Side chains at the interface between a nanobody and a Desulfobulbus gamma-glutamylcyclotransferase family protein

The starting design is a 120-residue nanobody (VHH) that sits across two helices and the nearby loops of a gamma-glutamylcyclotransferase family protein from Desulfobulbus, whose sequence here may be a single domain. All structures and binding effects below are computed, not measured.

Target: MNQFLFVYGTLKQGFPNHSLMKGAYCIGAGHTARKFAMYKHVVPYVIKGQAVTHIHGEVYSIHPSMLETLDLFEGNPVWNCRELVDVVLDADASQVSAWMYFSDTAVGDLVESGVYTRD

Starting nanobody: QVQLQESGGGLVQPGGSLRLSCAASGSIYIPRLMGWYRQDPGKGRELVALINSYGGILYAGSVKGRFTISRDNAKNTVYLEMSSLKPEDTAVYYCNAWIRVEGYYFQEFWGQGTQVTVSS

Co-folded model of the target and the binder:
Amino acid sequence: MNQFLFVYGTLKQGFPNHSLMKGAYCIGAGHTARKFAMYKHVVPYVIKGQAVTHIHGEVYSIHPSMLETLDLFEGNPVWNCRELVDVVLDADASQVSAWMYFSDTAVGDLVESGVYTRD
Amino acid sequence: QVQLQESGGGLVQPGGSLRLSCAASGSIYIPRLMGWYRQDPGKGRELVALINSYGGILYAGSVKGRFTISRDNAKNTVYLEMSSLKPEDTAVYYCNAWIRVEGYYFQEFWGQGTQVTVSS
Repeated sequence: MNQFLFVYGTLKQGFPNHSLMKGAYCIGAGHTARKFAMYKHVVPYVIKGQAVTHIHGEVYSIHPSMLETLDLFEGNPVWNCRELVDVVLDADASQVSAWMYFSDTAVGDLVESGVYTRD
Repeated sequence: QVQLQESGGGLVQPGGSLRLSCAASGSIYIPRLMGWYRQDPGKGRELVALINSYGGILYAGSVKGRFTISRDNAKNTVYLEMSSLKPEDTAVYYCNAWIRVEGYYFQEFWGQGTQVTVSS
């Protein structure tokens, strides 16, 4: 049974690691219903415990086996825990429950817009 | 140039054991993710086992309890200890790795494959 994954970093379309999403189906762009803090040092780090802004990204429908592989790639046993969050889709404001990766540690500068871009 | 070199395949009887090795060369980075897929003729590659640089492991259900993956980061080498082998384990086994190549960009690499045949 497919699940939803919200990606906001290097897995997004047009970003370096998007090939890991091969076989996933993009539902559309959206933003988190709740506020979090995004920090950036080359790559983004989103922290649960700070309510700064909505995080912007893309929602994918993915097979559970891909989620298991992505857990390994995101790739630490403790730092990139995933949790279900509500995401508001840009196209029609509908909400979906999607997995999202969070960091325990802020690294780099605050991204006040909640939008990760390449340098 | 990054290269993946597999070894350890061969012919073994049912219930036997083999050890596969795969060494990554040509990169200053340790692979973020390494492991094996296998392929029967005319089918797609299926996951066997993966291990990340911190020791996180994923096994396919069909091999769990019989296969053990491990890695030596100093040698950029991954190992697959296969035991209690069955005829359905017969396949070409491909080493797979995700390795940093530039910036925070990772690329997928594949070995040439090594044949494992389980037959009486």

Numbering runs sequentially along each chain and follows no antibody scheme. The nanobody's CDR1 and CDR2 gather around the target's helical stretch from Glu68 to Phe73. Nanobody residues Leu33, Leu50 and Leu58 lie against it, Arg32 and Asn52 hydrogen bond to its backbone, and Tyr54 reaches the loop beyond. CDR3 covers the target's Pro16, Asn17, Leu20, Val42 and Phe73. Every edit is in the nanobody, and each variant is compared with the working design, the best one so far.

The first variant changes leucine 50 to phenylalanine, in CDR2, where the leucine rests against the target's Thr69. It ranks far worse, and no reliable pose emerges. Both side chains are hydrophobic, so the likely trouble is fitting a larger, rigid ring against the helix.

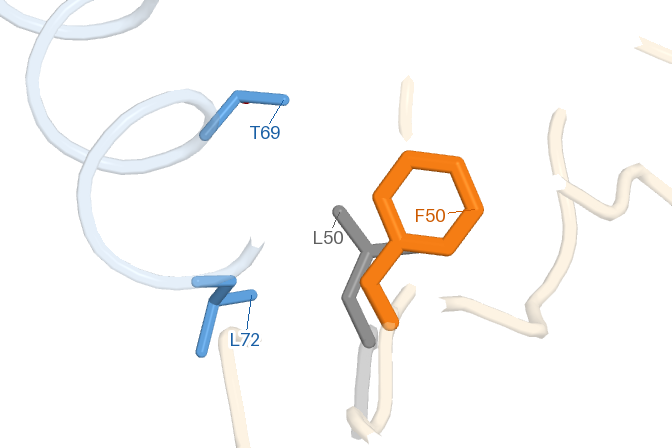
Leucine 50 to phenylalanine beside target Thr69 and Leu72, with the old side chain gray, the new one orange and target residues blue. Throughout, dashed lines are the polar contacts of just the one model drawn; some don't hold up in repeat predictions, and the text doesn't count them.

In CDR3, Phe106 lies against the target's Phe73 and hydrogen bonds through its backbone to the target's Asn17. Changing phenylalanine 106 to tyrosine leaves predicted binding about the same. Both contacts persist, and the nanobody's Tyr105 gains a hydrogen bond to the target's Tyr116. The added hydroxyl brings no clear benefit, and phenylalanine stays.

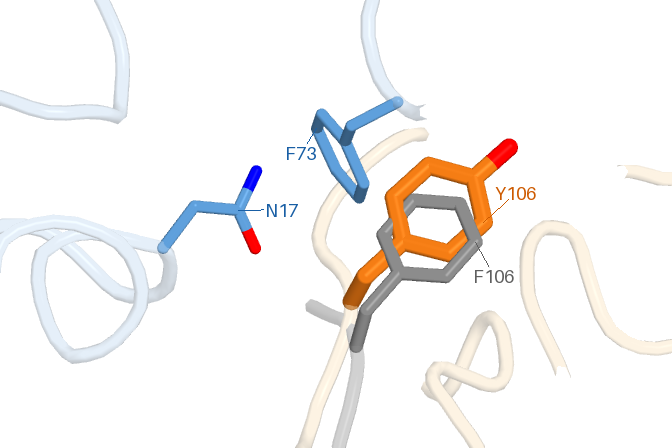
Phenylalanine 106 to tyrosine, with target Asn17 and Phe73.

The next variant combines isoleucine 30 to threonine, isoleucine 57 to threonine and tyrosine 105 to threonine. Ile30 in CDR1 has no steady target contact, Ile57 in CDR2 grazes the target's Leu72, and Tyr105 leans on its Pro16. Predicted binding is stronger, and all three edits enter the working design. The threonines make much the same contacts as the residues they replace. Elsewhere, the backbone of Tyr104 gains a hydrogen bond to the target's Asn17, while Trp98 loses touch with its Phe73. CDR3 may be settling differently, but no single edit can be credited.

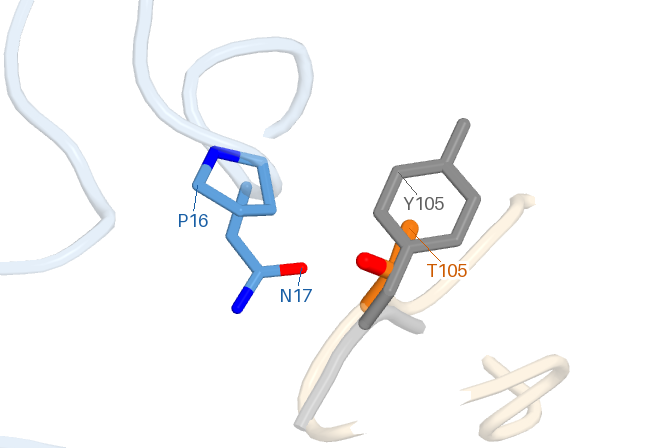
Tyrosine 105 to threonine, with target Pro16 and Asn17.

Leucine 50 to arginine, asparagine 52 to aspartate and tyrosine 104 to histidine come together. Leu50 now touches the target's Thr69 and Leu72, Asn52 lies against Leu72 and bonds to its backbone, and Tyr104 covers the target's Val42 and Val43. The combination is computed to be very unfavorable, with no dependable placement of the nanobody. Two new charges beside a hydrophobic patch could be costly, and aspartate lacks asparagine's side-chain hydrogen bond donor, though the three effects cannot be separated.

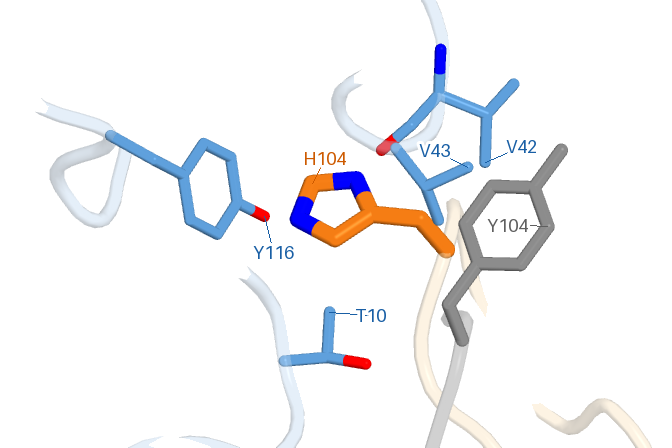
Tyrosine 104 to histidine, with target Thr10, Val42, Val43 and Tyr116.

Another variant changes only tyrosine 104 to aspartate, replacing the ring that covers the target's Val42 and Val43. It ranks worse. Asp104 keeps the backbone bond to Asn17 and the contact with Val43, and adds a hydrogen bond to the target's Tyr116, but loses Val42. In this version of the loop, the new bond apparently does not repay the lost packing.

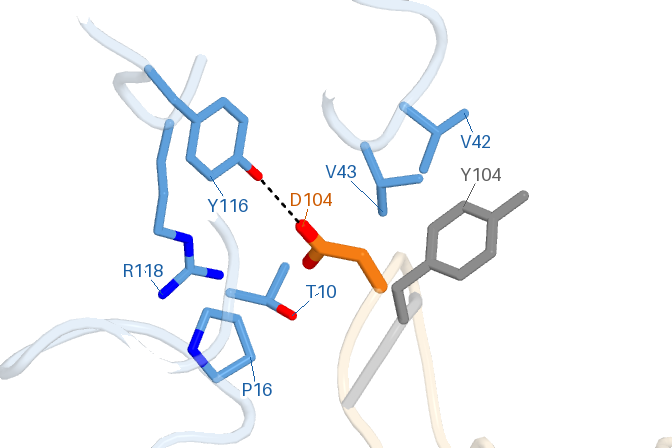
Tyrosine 104 to aspartate, with target residues including Val42, Val43, Tyr116 and Arg118.

Gly56 in CDR2 only brushes the target's Leu72. With glycine 56 to tyrosine, the ranking is essentially unchanged. The ring reaches the target's Val78, and the nanobody's Trp98 picks up the target's Ser19. There seems to be room for bulk here but little reward for it, and glycine is kept.

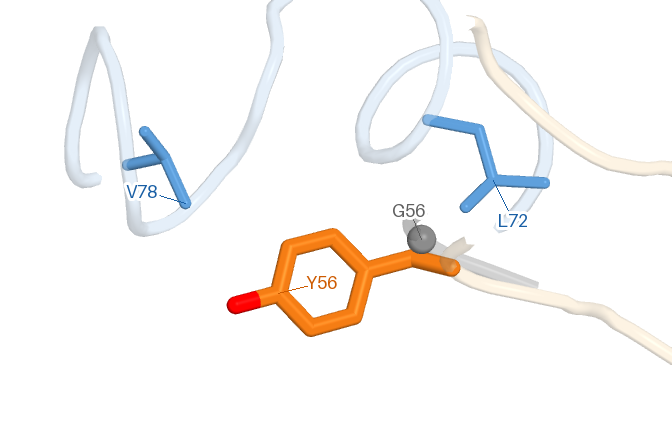
Glycine 56 to tyrosine, with target Leu72 and Val78.

Tyrosine 104 to glutamine puts a flexible, neutral amide in place of the ring on the target's Val42 and Val43. This is predicted to destabilize the complex severely, and the pose becomes uncertain. Glutamine is presumably a poor substitute for a broad aromatic surface over the valines.

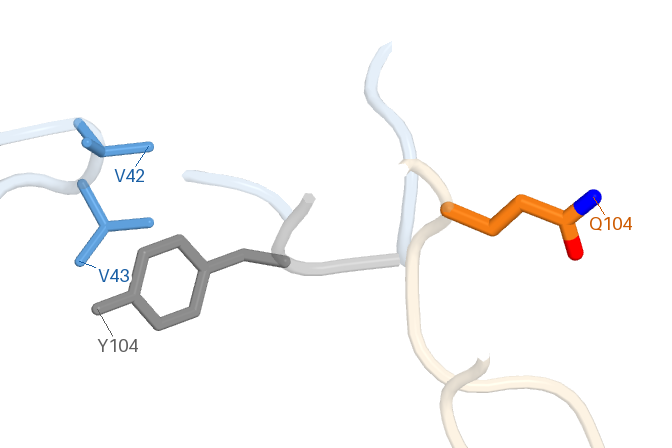
Tyrosine 104 to glutamine, overlaid on the working design's pose, with target Val42 and Val43.

Tyrosine 104 to threonine offers the same two target valines a short, branched side chain. Predicted binding is much weaker, again without a trustworthy pose. Threonine probably cannot reach as far as the ring does, and it has no charge with which to make a different kind of contact.

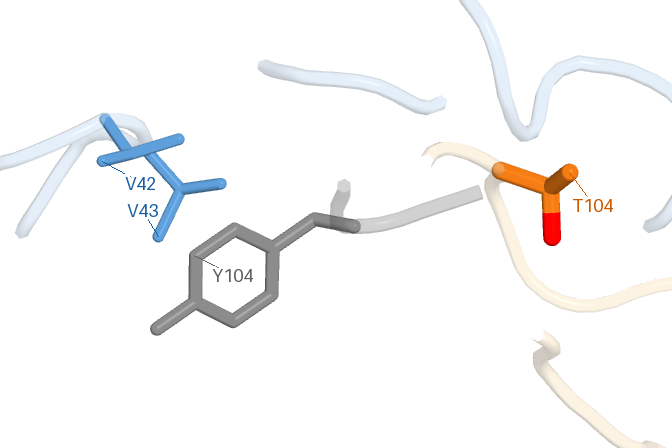
Tyrosine 104 to threonine, overlaid on the working design's pose, with target Val42 and Val43.

One residue earlier in CDR3, Gly103 makes no lasting contact with the target. Glycine 103 to proline is computed to be favorable and joins the working design. The proline makes no steady contact either, so contacts do not explain the gain. Glycine allows many backbone conformations and proline few, so the edit may hold the loop nearer its bound shape.

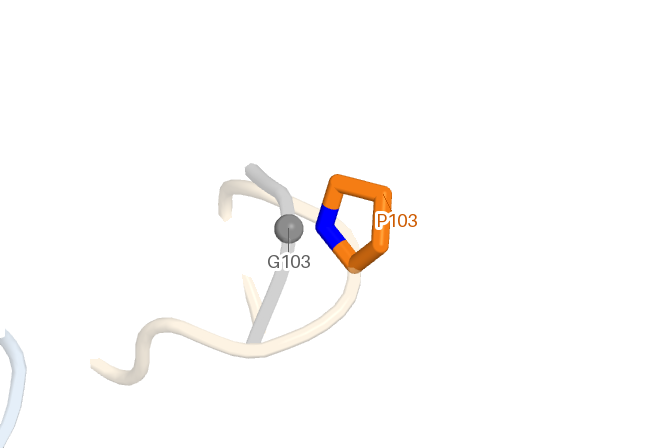
Glycine 103 to proline, with no target residue near enough to draw.

Leucine 33 to glutamate alters a CDR1 residue that sits against the target's Leu72 and Phe73. The variant ranks far worse and cannot be placed with confidence. Burying a carboxylate against two hydrophobic side chains would cost it its surrounding water with little in return, which is the likely reason.

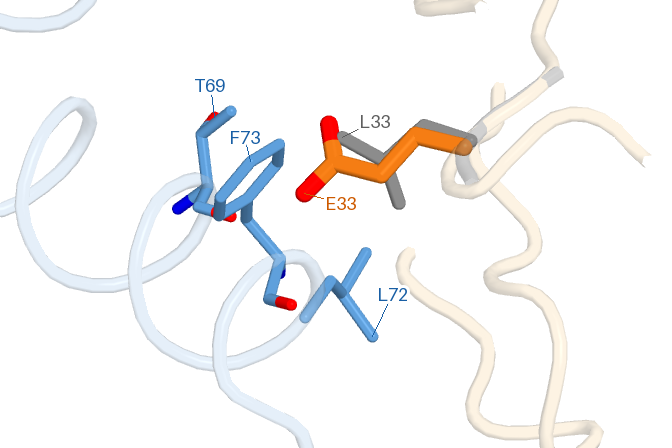
Leucine 33 to glutamate, overlaid on the working design's pose, with target Thr69, Leu72 and Phe73.

Tyrosine 104 to aspartate is now made with Pro103 in place, the tyrosine still covering the target's Val42 and Val43. It is predicted to stabilize the complex and is carried forward. Asp104 keeps the backbone bond to Asn17 and forms a salt bridge with the target's Arg118. In CDR2, Tyr54 gains contacts with the target's Gly75 and Val78 and a hydrogen bond to the backbone of its Asn76. This variant differs from the earlier aspartate variant only by the proline, which may position the carboxylate toward the arginine. An edit's value can depend on its neighbor.

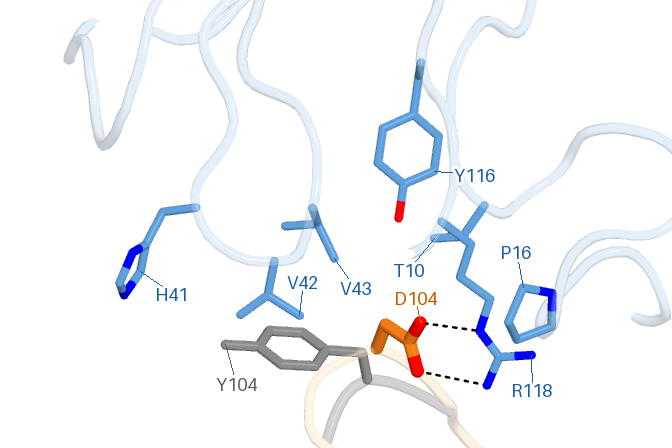
Tyrosine 104 to aspartate, with target residues including Val42, Val43, Tyr116 and Arg118.

Serine 53 to aspartate and glycine 56 to lysine, both in CDR2, accompany phenylalanine 106 to tyrosine. Ser53 has no steady target contact, Gly56 skims the target's Leu72, and Phe106 meets its Asn17 and Phe73. The net effect is computed to be about neutral, and none is kept. Contacts at the edited positions are unchanged. The nanobody's Arg32 gains a hydrogen bond to the backbone of the target's Gly75, while Tyr54 trades packing against Val78 and Trp79 for Asn76 and Pro77. Gains and losses may simply cancel.

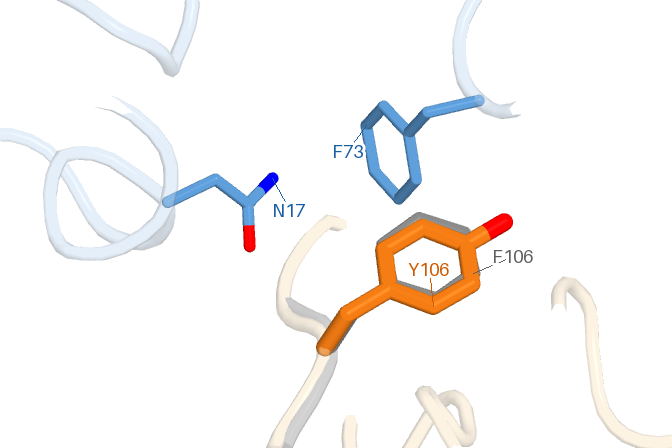
Phenylalanine 106 to tyrosine, with target Asn17 and Phe73.

Glutamine 107 to glutamate adds a charge at a CDR3 position with no regular target contact. The variant ranks about level with the working design and is set aside. The glutamate finds no partner on the target, which probably explains the indifference.

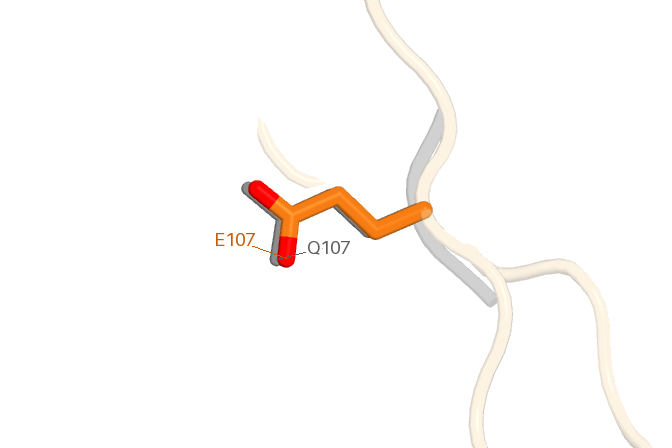
Glutamine 107 to glutamate, with no target residue within drawing range.

Leucine 33 to valine, asparagine 52 to leucine and phenylalanine 106 to tryptophan span all three CDRs. Leu33 and Asn52 touch the target's Leu72, with Asn52 also bonding to its backbone, and Phe106 meets Asn17 and Phe73. Predicted binding is far weaker, and the model finds no convincing pose. Valine shortens the reach, leucine cannot make a side-chain hydrogen bond, and tryptophan needs more room. Any of these could be responsible.

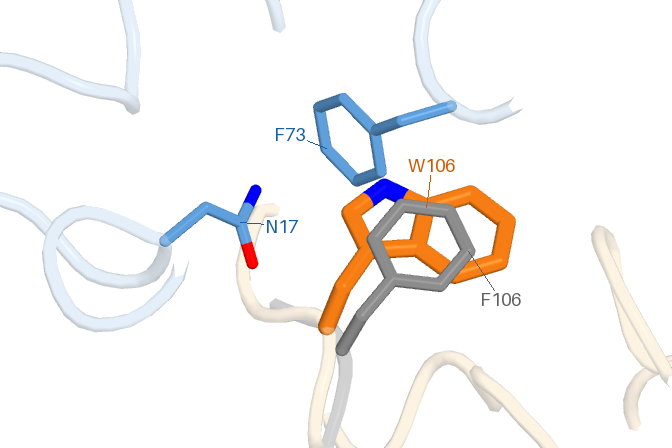
Phenylalanine 106 to tryptophan, with target Asn17 and Phe73.

The next variant carries threonine 57 to isoleucine, proline 103 to glycine and aspartate 104 to glycine. Thr57 lightly touches the target's Leu72, Pro103 now grazes its Val42 and Val43, and Asp104 engages Asn17 and Arg118. The set is predicted to destabilize the complex greatly. Ile57 still just reaches Leu72 and Trp98 regains Phe73, but the glycines only brush the valine loop, and position 104 loses both its salt bridge and its backbone bond. Those losses and a floppier CDR3 are plausible causes, though neither is isolated.

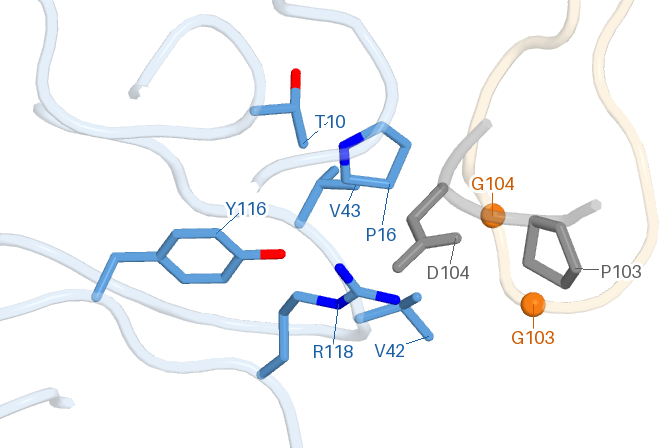
Aspartate 104 to glycine and proline 103 to glycine, with target residues including Val42, Val43 and Arg118.

Phenylalanine 106 to tyrosine is made alone in the current working design, where the ring still lies on the target's Phe73. It ranks worse. That contact and the backbone bond to Asn17 both survive, so the contacts offer no explanation. The edit was neutral in the starting design, and the altered CDR3 may accommodate the hydroxyl less easily.

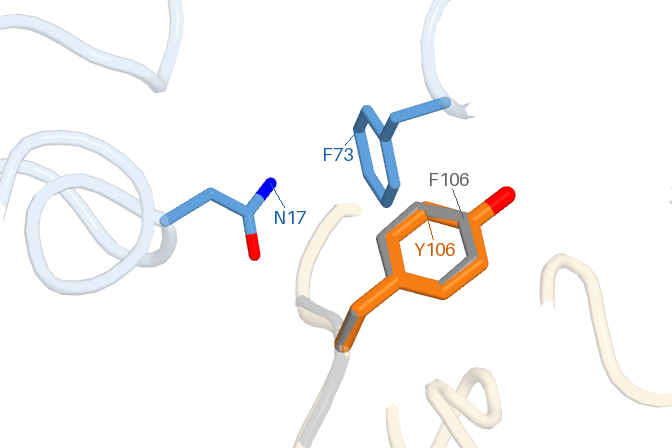
Phenylalanine 106 to tyrosine, with target Asn17 and Phe73.

Tyrosine 29 to phenylalanine removes a hydroxyl from a CDR1 residue with no steady hold on the target. Predicted binding hardly moves, and tyrosine stays. Phe29 also remains out of contact, although Asp104 picks up the target's Val42. The hydroxyl appears to matter little at this distance from the interface.

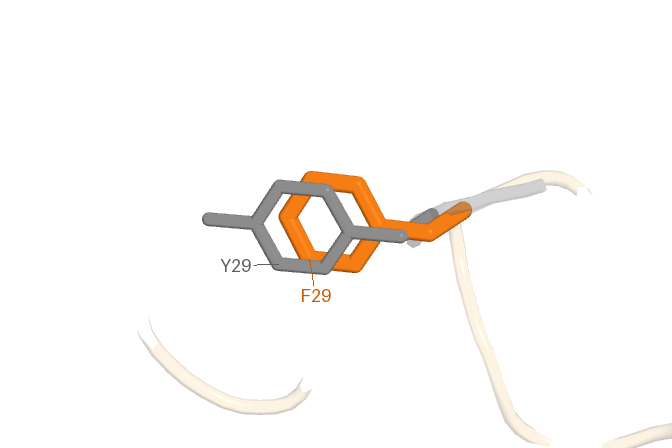
Tyrosine 29 to phenylalanine, with no target residue close enough to show.

Phenylalanine 106 to leucine puts an aliphatic side chain where the ring meets the target's Phe73. This is computed to be highly unfavorable. Leu106 still touches Phe73 and bonds through its backbone to Asn17, and Asp104 gains Val42, so the contacts alone do not account for the drop. The smaller, nonplanar leucine probably fits against Phe73 less fully than a ring does.

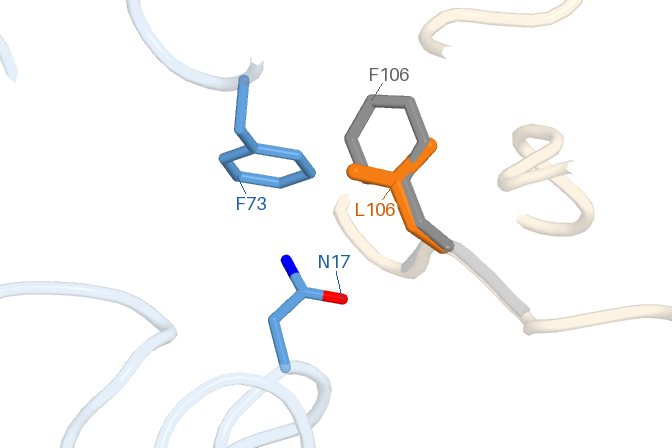
Phenylalanine 106 to leucine, with target Asn17 and Phe73.

Tryptophan 98 to isoleucine, aspartate 104 to tryptophan and phenylalanine 106 to tyrosine all fall in CDR3. Trp98 rests on the target's Leu20, Asp104 pairs with its Arg118, and Phe106 lies on its Phe73. The variant ranks far worse. Ile98 touches Leu20 and Phe73, Trp104 covers Val42 and Val43, and Tyr106 keeps its contacts. Both backbone bonds to Asn17 remain, but the salt bridge is gone, as is the bond from Tyr54 to the target's Asn76. The added hydrophobic contact apparently does not compensate, though Tyr106 is already unfavorable alone and the edits' shares are unknown.

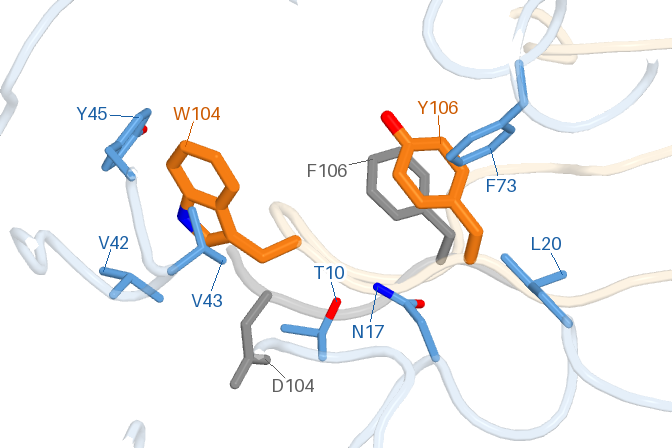
Aspartate 104 to tryptophan and phenylalanine 106 to tyrosine, with target residues including Asn17, Val42, Val43 and Phe73.

The best design overall carries isoleucine 30 to threonine, isoleucine 57 to threonine, glycine 103 to proline, tyrosine 104 to aspartate and tyrosine 105 to threonine. It ranks far better than the start, and its interface is predicted with confidence.

Final nanobody: QVQLQESGGGLVQPGGSLRLSCAASGSIYTPRLMGWYRQDPGKGRELVALINSYGGTLYAGSVKGRFTISRDNAKNTVYLEMSSLKPEDTAVYYCNAWIRVEPDTFQEFWGQGTQVTVSS

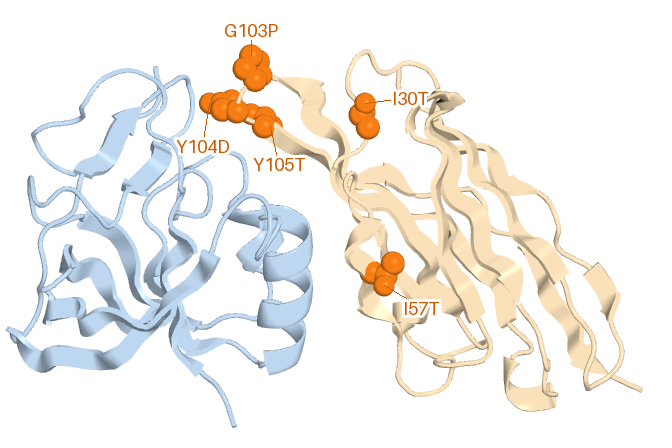
The whole final complex, with the target pale blue, the nanobody pale orange and the side chains that differ from the start as orange spheres.

Against the target's helix from Glu68 to Phe73, the predictions favor keeping the nanobody's leucines at 33, 50 and 58, with Arg32 and Asn52 bonding to the exposed target backbone. Tyr54 covers the target loop from Gly75 to Trp79, and Trp98 covers the target's Leu20. Of these, only Leu33 and Leu50 are edited singly, so the case for the rest lies mainly in their contacts.

In CDR3, the predictions favor phenylalanine at 106 against the target's Phe73, and backbone hydrogen bonds from 104 and 106 to its Asn17. Threonine at 105 suffices against the target's Pro16. Position 104 does best as an aspartate paired with the target's Arg118, provided Pro103 precedes it. With glycine at 103, tyrosine over the target's valines is preferred. The edits to avoid are a negative charge at 33, a bulky ring at 50, glutamine or threonine in place of Tyr104, and leucine or, less severely, tyrosine at 106, while those tried at 29, 56 and 107 make little predicted difference.